Mutating a nanobody against a MarR family regulator

The target was the MarR family transcriptional regulator for hemolysin from Fournierella massiliensis, or possibly one domain of it. The site was a mostly helical surface that mixed charged, polar and nonpolar side chains. The binder was a nanobody of 112 residues.

Target sequence: MELVNGLRVITRFYDTQRRAVCRRLGISQMEFDILVFLHNNPGRDTARDIVALRGLPKSNVSQAVEVLMGKGMLARRQDAEDRRRVHLSLTEEADRLMPELLAAQQTFWEQAFRDFSAEDAACFAALYGRIVNNLAGKGENRNE

Starting nanobody: EVQLVESGGGLVQAGGSLRLSCVASGIDLSKYSFAWYRQPPGNERDWVATIYKSESVYADSVKGRFTVSRDNAKNTLYLQMNSLEPEDTATYYCWDNNFLIWGQGTLVTVSS

Structure prediction before any mutation:
Amino acid sequence: MELVNGLRVITRFYDTQRRAVCRRLGISQMEFDILVFLHNNPGRDTARDIVALRGLPKSNVSQAVEVLMGKGMLARRQDAEDRRRVHLSLTEEADRLMPELLAAQQTFWEQAFRDFSAEDAACFAALYGRIVNNLAGKGENRNE
Amino acid sequence: EVQLVESGGGLVQAGGSLRLSCVASGIDLSKYSFAWYRQPPGNERDWVATIYKSESVYADSVKGRFTVSRDNAKNTLYLQMNSLEPEDTATYYCWDNNFLIWGQGTLVTVSS
Repeated sequence: MELVNGLRVITRFYDTQRRAVCRRLGISQMEFDILVFLHNNPGRDTARDIVALRGLPKSNVSQAVEVLMGKGMLARRQDAEDRRRVHLSLTEEADRLMPELLAAQQTFWEQAFRDFSAEDAACFAALYGRIVNNLAGKGENRNE
Repeated sequence: EVQLVESGGGLVQAGGSLRLSCVASGIDLSKYSFAWYRQPPGNERDWVATIYKSESVYADSVKGRFTVSRDNAKNTLYLQMNSLEPEDTATYYCWDNNFLIWGQGTLVTVSS
């Protein structure tokens, strides 16, 4: 199977899973993505990080962040050393929704890795990591 | 290495109760979300419950009867199952999607 076509299958299935949960909870798919991203990527907590890692338009991310802040699900904190850098954090209100968001993501991964042994899952993670390293570019020694 | 070990399964009569345990090693239970799944005989694995911090969510079929909890000091996840029904018969698994691992499962059999 060609790698790009396989990624489309994976992405399409994940989109379908998210759509149902988002409709039930009254949040957009962008809002879902931001909340789950912040949970899954400790230390990657700026709008810039979300844009870079999700490949999404900066204006759409900024707009969704403002909506989530208006809903009380995100809080902002100015960076101690760079006042132009703003960090985002999940609030208690976001934590109340998080189990339901995570359940959708967990079910997706369970279906994707169904019948995988622990050995096969570890092998996949290692090989996938090598692909990510190659694509993240030269100088994988990032300042994080 | 990350490992999850389920235990506490067994044979129980309908209406009874059982508490399952999932002992985690190589991963800090307090920092991640975990889920219980079950696989009835001859059927696909179904989601049961998810816990994150002090929050939890349950499948409709177990709401009000099952409670998930954890003991961070023992790095152990629990599933308290009350008012058990024959339909709850399954092998129960704990799961962590951050490391893509399953436990070996523990069998619960509910007799009528």

Every structure and outcome here was computed, and none was tested experimentally. Numbering runs sequentially along each chain and follows no antibody scheme.

At the start, the nanobody's CDR2 loop lay against target His39 and the stretch from Asp95 to Leu102. CDR1 reached target Gln106, and CDR3 met target Trp109 and Phe113. The framework also took part, contacting the target between Ala103 and Arg114. Each trial mutated the nanobody and compared it with the incumbent, the best design so far.

Trial 1 combined p.Thr50His and p.Glu55Lys in CDR2. Thr50 had hydrogen-bonded to target Gln106, and Glu55 had rested against target Arg96 and Pro99. The predicted consequence for complex formation was a loss. The variant could not be placed reliably. A bulky histidine may have crowded the helix, or lysine may have repelled target Arg96, but the effects could not be separated.

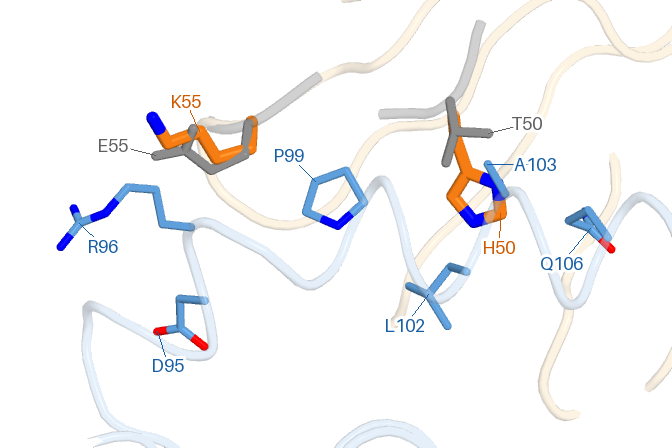
The p.Thr50His and p.Glu55Lys mutations near target Arg96, Pro99 and Gln106, with old side chains gray, new ones orange and target residues blue. Throughout, dashed lines are the polar contacts of just the one model drawn; some don't hold up in repeat predictions, and the text doesn't count them.

Trial 2 paired p.Ala35Ser in CDR1 with p.Asn97His in CDR3. Ala35 had only grazed target Gln106, while Asn97 had leaned on target Trp109. Binding was expected to decrease relative to the incumbent. The modelled complex was too uncertain to show which mutation was responsible.

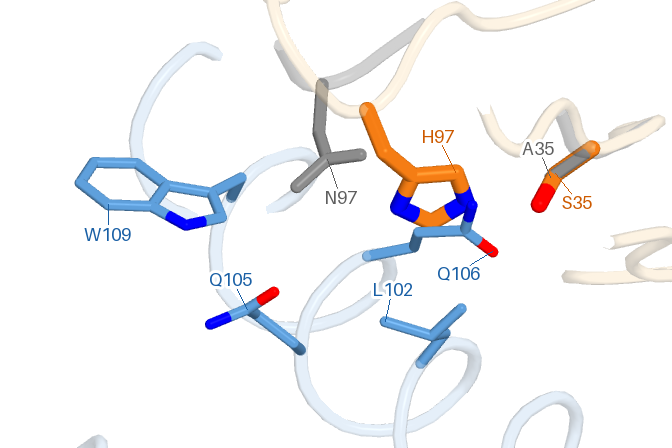
The p.Asn97His and p.Ala35Ser variant laid onto the earlier pose, near target Gln106 and Trp109.

Trial 3 made p.Ser33Thr in CDR1, where serine had hydrogen-bonded to target Gln106. The prediction was reduced binding, and no dependable arrangement emerged. Threonine keeps the hydroxyl but adds a methyl branch close to the backbone, so this position probably had little room to spare.

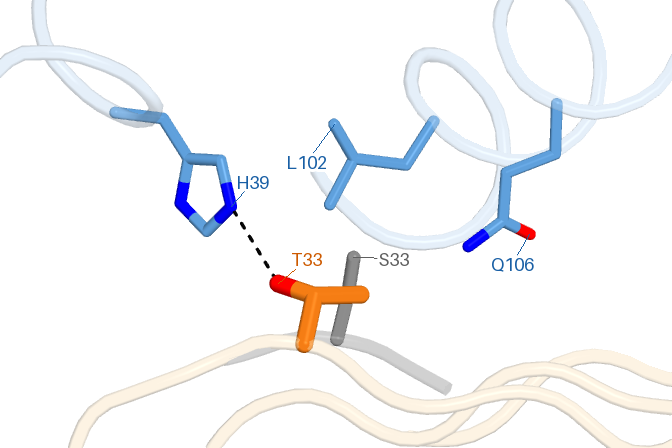
The p.Ser33Thr mutation beside target His39, Leu102 and Gln106.

Trial 4 introduced p.Asn98Thr in CDR3, at a residue that had just brushed target Asn40. Binding was expected to be weaker than the incumbent's. The variant's position on the target was unresolved, and so faint an original contact did not explain the result.

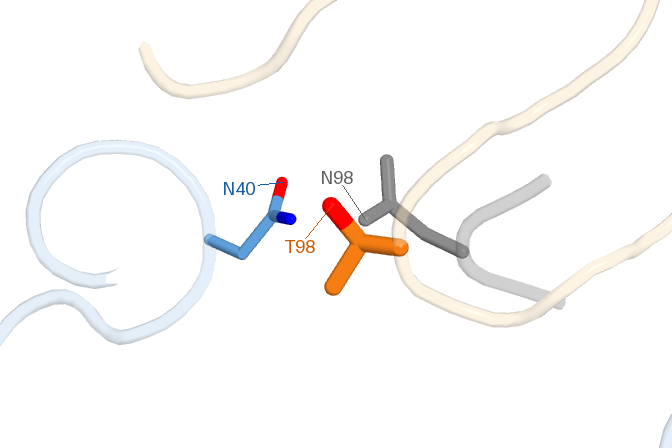
The p.Asn98Thr mutation beside target Asn40.

Trial 5 combined p.Ser33Ala and p.Glu55Tyr, replacing the hydroxyl that had bonded to target Gln106 and the glutamate that had lain against target Arg96 and Pro99. The incumbent was predicted to be outperformed by a wide margin, and both mutations were carried forward. Ala33 now touched target Leu102, which binder Tyr52 no longer contacted. Tyr55 spread across target Glu92, Asp95, Arg96 and Pro99 and hydrogen-bonded to Glu92. An aromatic ring can cover proline and the carbon stems of charged side chains, and this one also replaced a negative charge beside an acidic patch. That plausibly helped, although neither mutation was tested alone.

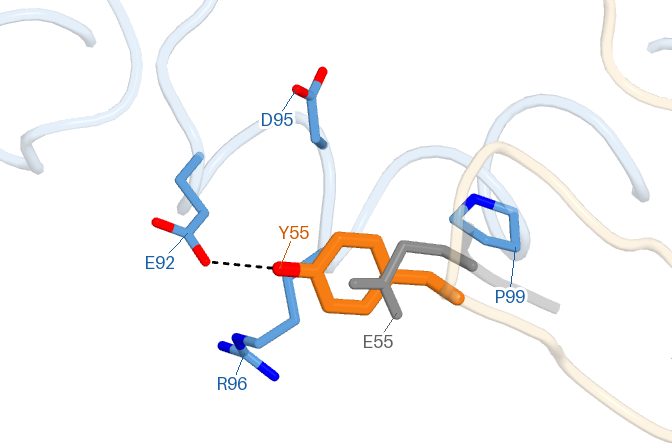
The p.Glu55Tyr mutation with target Glu92, Asp95, Arg96 and Pro99.

Trial 6 made p.Thr50Ser. In the incumbent, Thr50 touched target Pro99 as well as hydrogen-bonding to target Gln106. The computed effect on complex formation was a loss. Ser50 kept the hydrogen bond but gave up the proline contact, suggesting that threonine's methyl group supplied useful packing. New contacts from binder Asn97 to target Gln105 and binder Leu100 to target Ala125 apparently did not compensate.

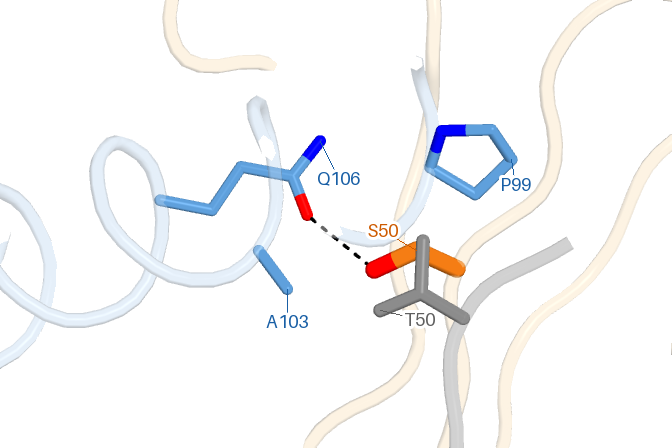
The p.Thr50Ser mutation among target Pro99, Ala103 and Gln106.

Trial 7 paired p.Lys53Arg with p.Tyr55Ile in CDR2. Lys53 had lain against target Asp95 in a salt bridge, and Tyr55 had covered the target patch from Glu92 to Pro99. Binding was expected to fall far below the incumbent's, and no trustworthy complex was obtained. Isoleucine lacks tyrosine's flat face and hydroxyl, while arginine keeps lysine's charge in a different shape. Either change could have spoiled the fit.

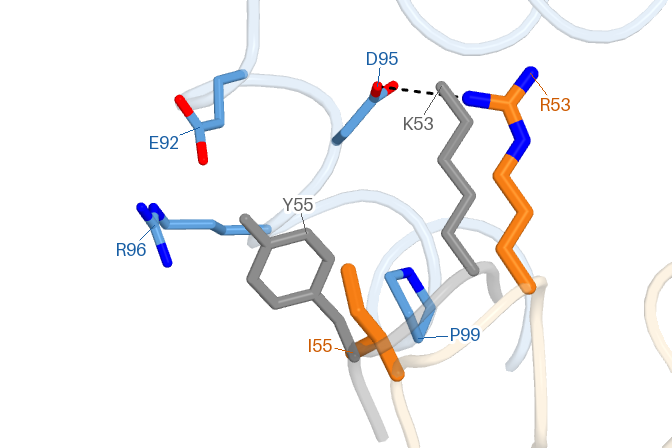
The p.Tyr55Ile and p.Lys53Arg mutations with target Glu92, Asp95, Arg96 and Pro99.

Trial 8 combined p.Tyr52Arg in CDR2 with p.Asn98Tyr. Tyr52 had nestled among target His39, Asp95, Met98 and Pro99, whereas Asn98 had scarcely reached target Asn40. The prediction was greatly reduced binding. The variant had no reliable placement. A flexible, charged arginine would probably fill the tyrosine's partly nonpolar niche poorly, but position 98 had already proved sensitive on its own and may have contributed.

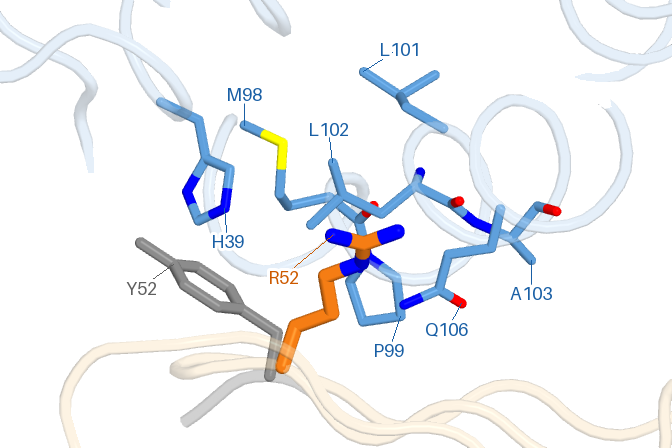
The p.Tyr52Arg mutation, with the variant laid onto the earlier pose, near target His39, Met98, Pro99 and Leu102.

Trial 9 made p.Ser56Arg in CDR2, where serine had made only glancing contact with target Pro99. Binding was expected to be weaker than the incumbent's. Arg56 found no lasting partner. Elsewhere, binder Tyr37, Tyr52 and Asn97 gained interactions with target Gln106, Asp95 and Gln105, respectively, so the contacts did not account for the decline.

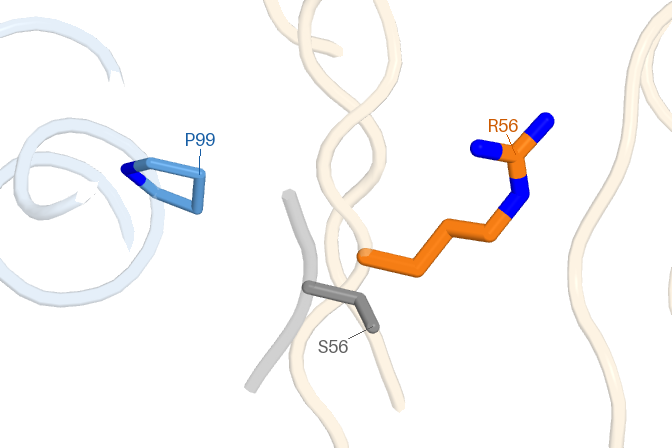
The p.Ser56Arg mutation near target Pro99.

Trial 10 introduced p.Ser54Lys at a CDR2 position that had made no consistent contact with the target. The incumbent was predicted to be outperformed, and the mutation was kept. Lys54 formed a salt bridge with target Glu92. The backbone of binder Ala33 also gained a hydrogen bond to target Gln106, and binder Tyr52 regained target Leu102. Lysine's length and charge likely let it engage a carboxylate that serine could not reach.

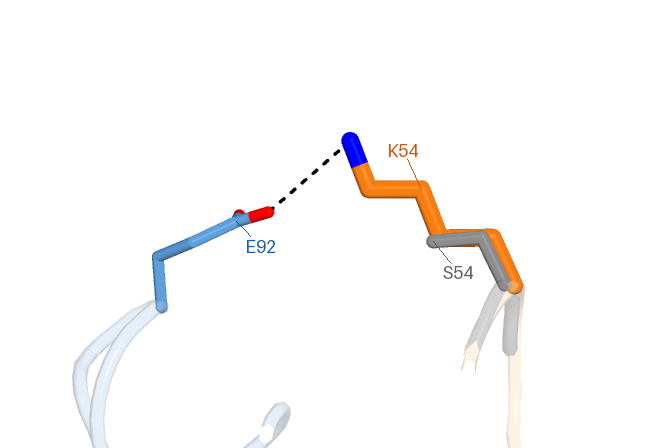
The p.Ser54Lys mutation beside target Glu92.

Trial 11 made p.Lys53Tyr, replacing the lysine paired with target Asp95. The predicted consequence for complex formation was a large loss. The new contacts could not be read with confidence, but this lone mutation showed that position 53 mattered in itself. The likeliest reason was the salt bridge, which a neutral ring cannot make.

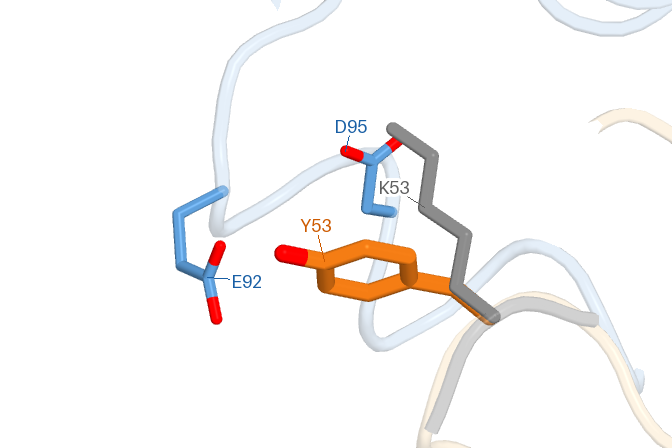
The p.Lys53Tyr mutation near target Glu92 and Asp95.

Trial 12 paired p.Ala35Gly with p.Lys54Asp. Ala35 had lightly touched target Gln106, and Lys54 had formed the bridge to target Glu92. Binding was expected to decrease relative to the incumbent. Neither new residue held a contact. Binder Ala33 also lost its bond to target Gln106, while binder Tyr52 and Asn97 parted from target Leu102 and Trp109, respectively. Putting a negative charge near the glutamate was a plausible cause, though glycine may also have loosened the nanobody.

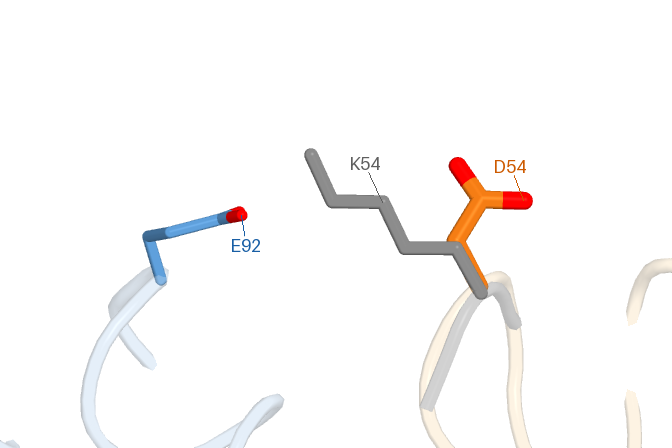
The p.Lys54Asp mutation near target Glu92.

Trial 13 combined p.Tyr55Arg and p.Asn97Tyr. Tyr55 had bonded to target Glu92 and covered Asp95, Arg96 and Pro99, while Asn97 had sat against target Gln106 and Trp109. The prediction was sharply reduced binding, with no convincing arrangement of the two chains. Losing the ring at position 55 and bringing a positive charge near target Arg96 may have been costly, but this trial alone could not assign the blame.

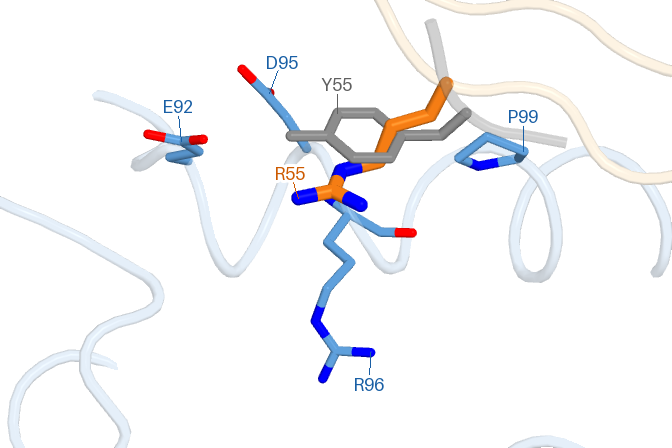
The p.Tyr55Arg mutation with target Glu92, Asp95, Arg96 and Pro99.

Trial 14 combined p.Val57Ala in CDR2 with p.Asn97Tyr. Val57 had rested on target Pro99 and Glu100, and Asn97 on target Gln106 and Trp109. Binding was expected to be stronger than the incumbent's, and both mutations were carried forward. Ala57 kept valine's partners, while Tyr97 lay against target Leu102 and Gln106. In the framework, Tyr37 gained contact with target Gln106 and a hydrogen bond to target Thr107, and Arg45 settled against target Glu110. Binder Ala33 lost its contacts with target Leu102 and Gln106, and binder Thr50 lost its bond to Gln106.

A smaller side chain in one place and a larger one in another may have let the nanobody sit more snugly, although neither earned the credit alone. Because Tyr97 was tolerated here, Arg55 became the likelier culprit in trial 13.

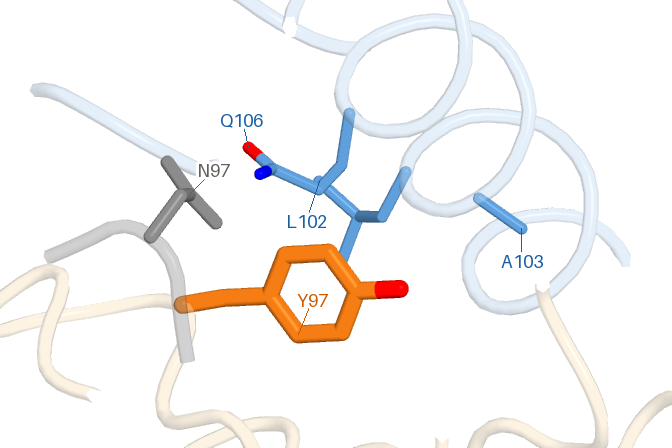
The p.Asn97Tyr mutation, with the old binder laid onto the new pose, near target Leu102, Ala103 and Gln106.

Trial 15 made p.Asp28Thr and p.Leu29Ile in CDR1, where neither residue had consistently touched the target. The incumbent was predicted to be roughly matched, and it stayed in place. The new residues also made no lasting contact, which probably explained the indifference, even though binder Trp102 lost its contact with target Glu110.

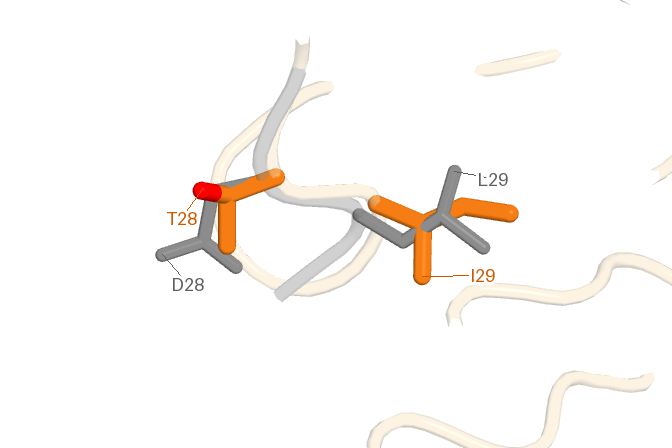
The p.Asp28Thr and p.Leu29Ile mutations, with no target residue close enough to draw.

Trial 16 paired p.Lys53Ser with p.Tyr97Arg. Lys53 had formed the salt bridge to target Asp95, and Tyr97 had covered target Leu102 and Gln106. The computed effect on complex formation was a large loss. Ser53 had no stable partner, Arg97 hydrogen-bonded to target Asn40, and binder Tyr52 came away from target Pro99. Binder Tyr37 and Thr50 gained hydrogen bonds to target Gln106, and binder Trp95 met target Trp109. These additions seemed a poor exchange for the salt bridge and aromatic packing, consistent with the earlier sensitivity of position 53.

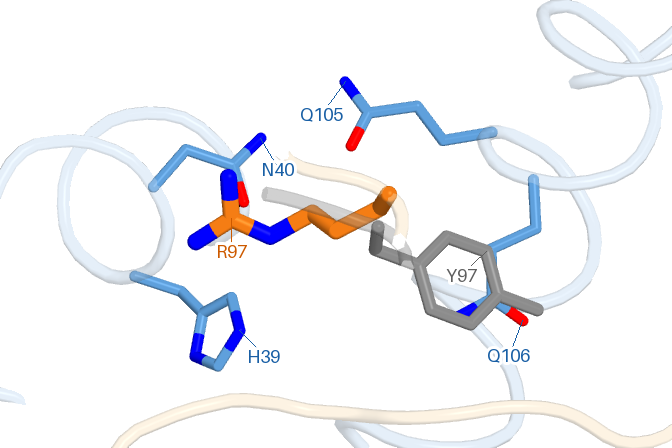
The p.Tyr97Arg mutation, with the old binder laid onto the new pose, near target His39, Asn40, Gln105 and Gln106.

Trial 17 combined p.Asp28Thr in CDR1 with p.Phe99Ser in CDR3. Neither original residue had held a contact with the target. Binding was expected to stay about level with the incumbent, which was retained. Neither replacement engaged the target, suggesting that both positions lay outside the working interface.

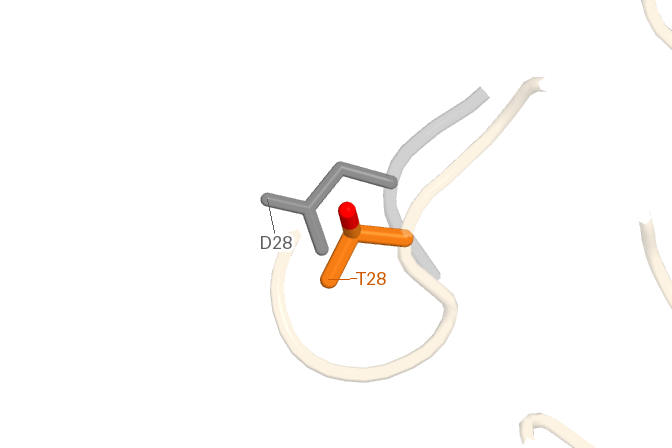
The p.Asp28Thr mutation, with no target residue near enough to be shown.

The best design overall came from trial 14 and carried p.Ser33Ala, p.Ser54Lys, p.Glu55Tyr, p.Val57Ala and p.Asn97Tyr. It was predicted to bind far better than the starting nanobody, and its interface was modelled with confidence.

Final nanobody: EVQLVESGGGLVQAGGSLRLSCVASGIDLSKYAFAWYRQPPGNERDWVATIYKKYSAYADSVKGRFTVSRDNAKNTLYLQMNSLEPEDTATYYCWDYNFLIWGQGTLVTVSS

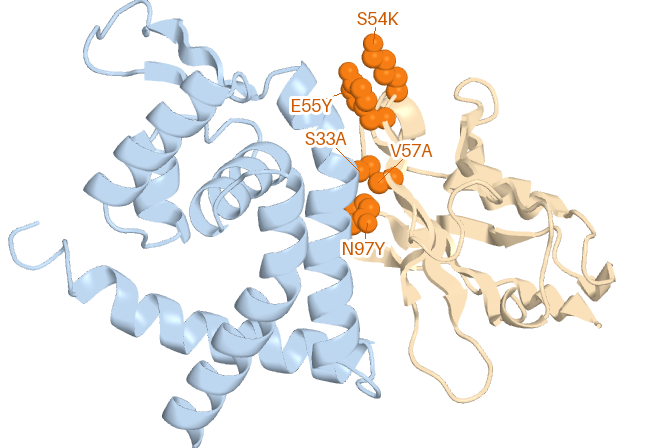
The whole final complex, with the target pale blue, the binder pale orange and side chains that differ from the start as orange spheres.

Against this target, the predictions favored a CDR2 that combined positive charge with aromatic surface. Lysines at binder positions 53 and 54 paired with target Asp95 and Glu92, while Tyr52 and Tyr55 covered the surface around target Pro99. Threonine was preferred to serine at position 50, and a small, unbranched residue appeared to suit position 33. Ala57 and Tyr97 were favored as a pair, with the ring against target Leu102 and Gln106. Binder Trp95 and framework residues Tyr37, Glu44, Arg45, Trp47 and Trp102 completed the interface, including salt bridges to target Glu110 and Arg114, but were never varied.

The predictions argued against replacing Lys53 and, on evidence from paired mutations only, against giving up the tyrosines at 52, 55 and 97 or making position 54 acidic. Threonine at 33 or 98 and arginine at 56 were each disfavored on their own. Added positive charge was favored only where it reached an acidic partner on the target.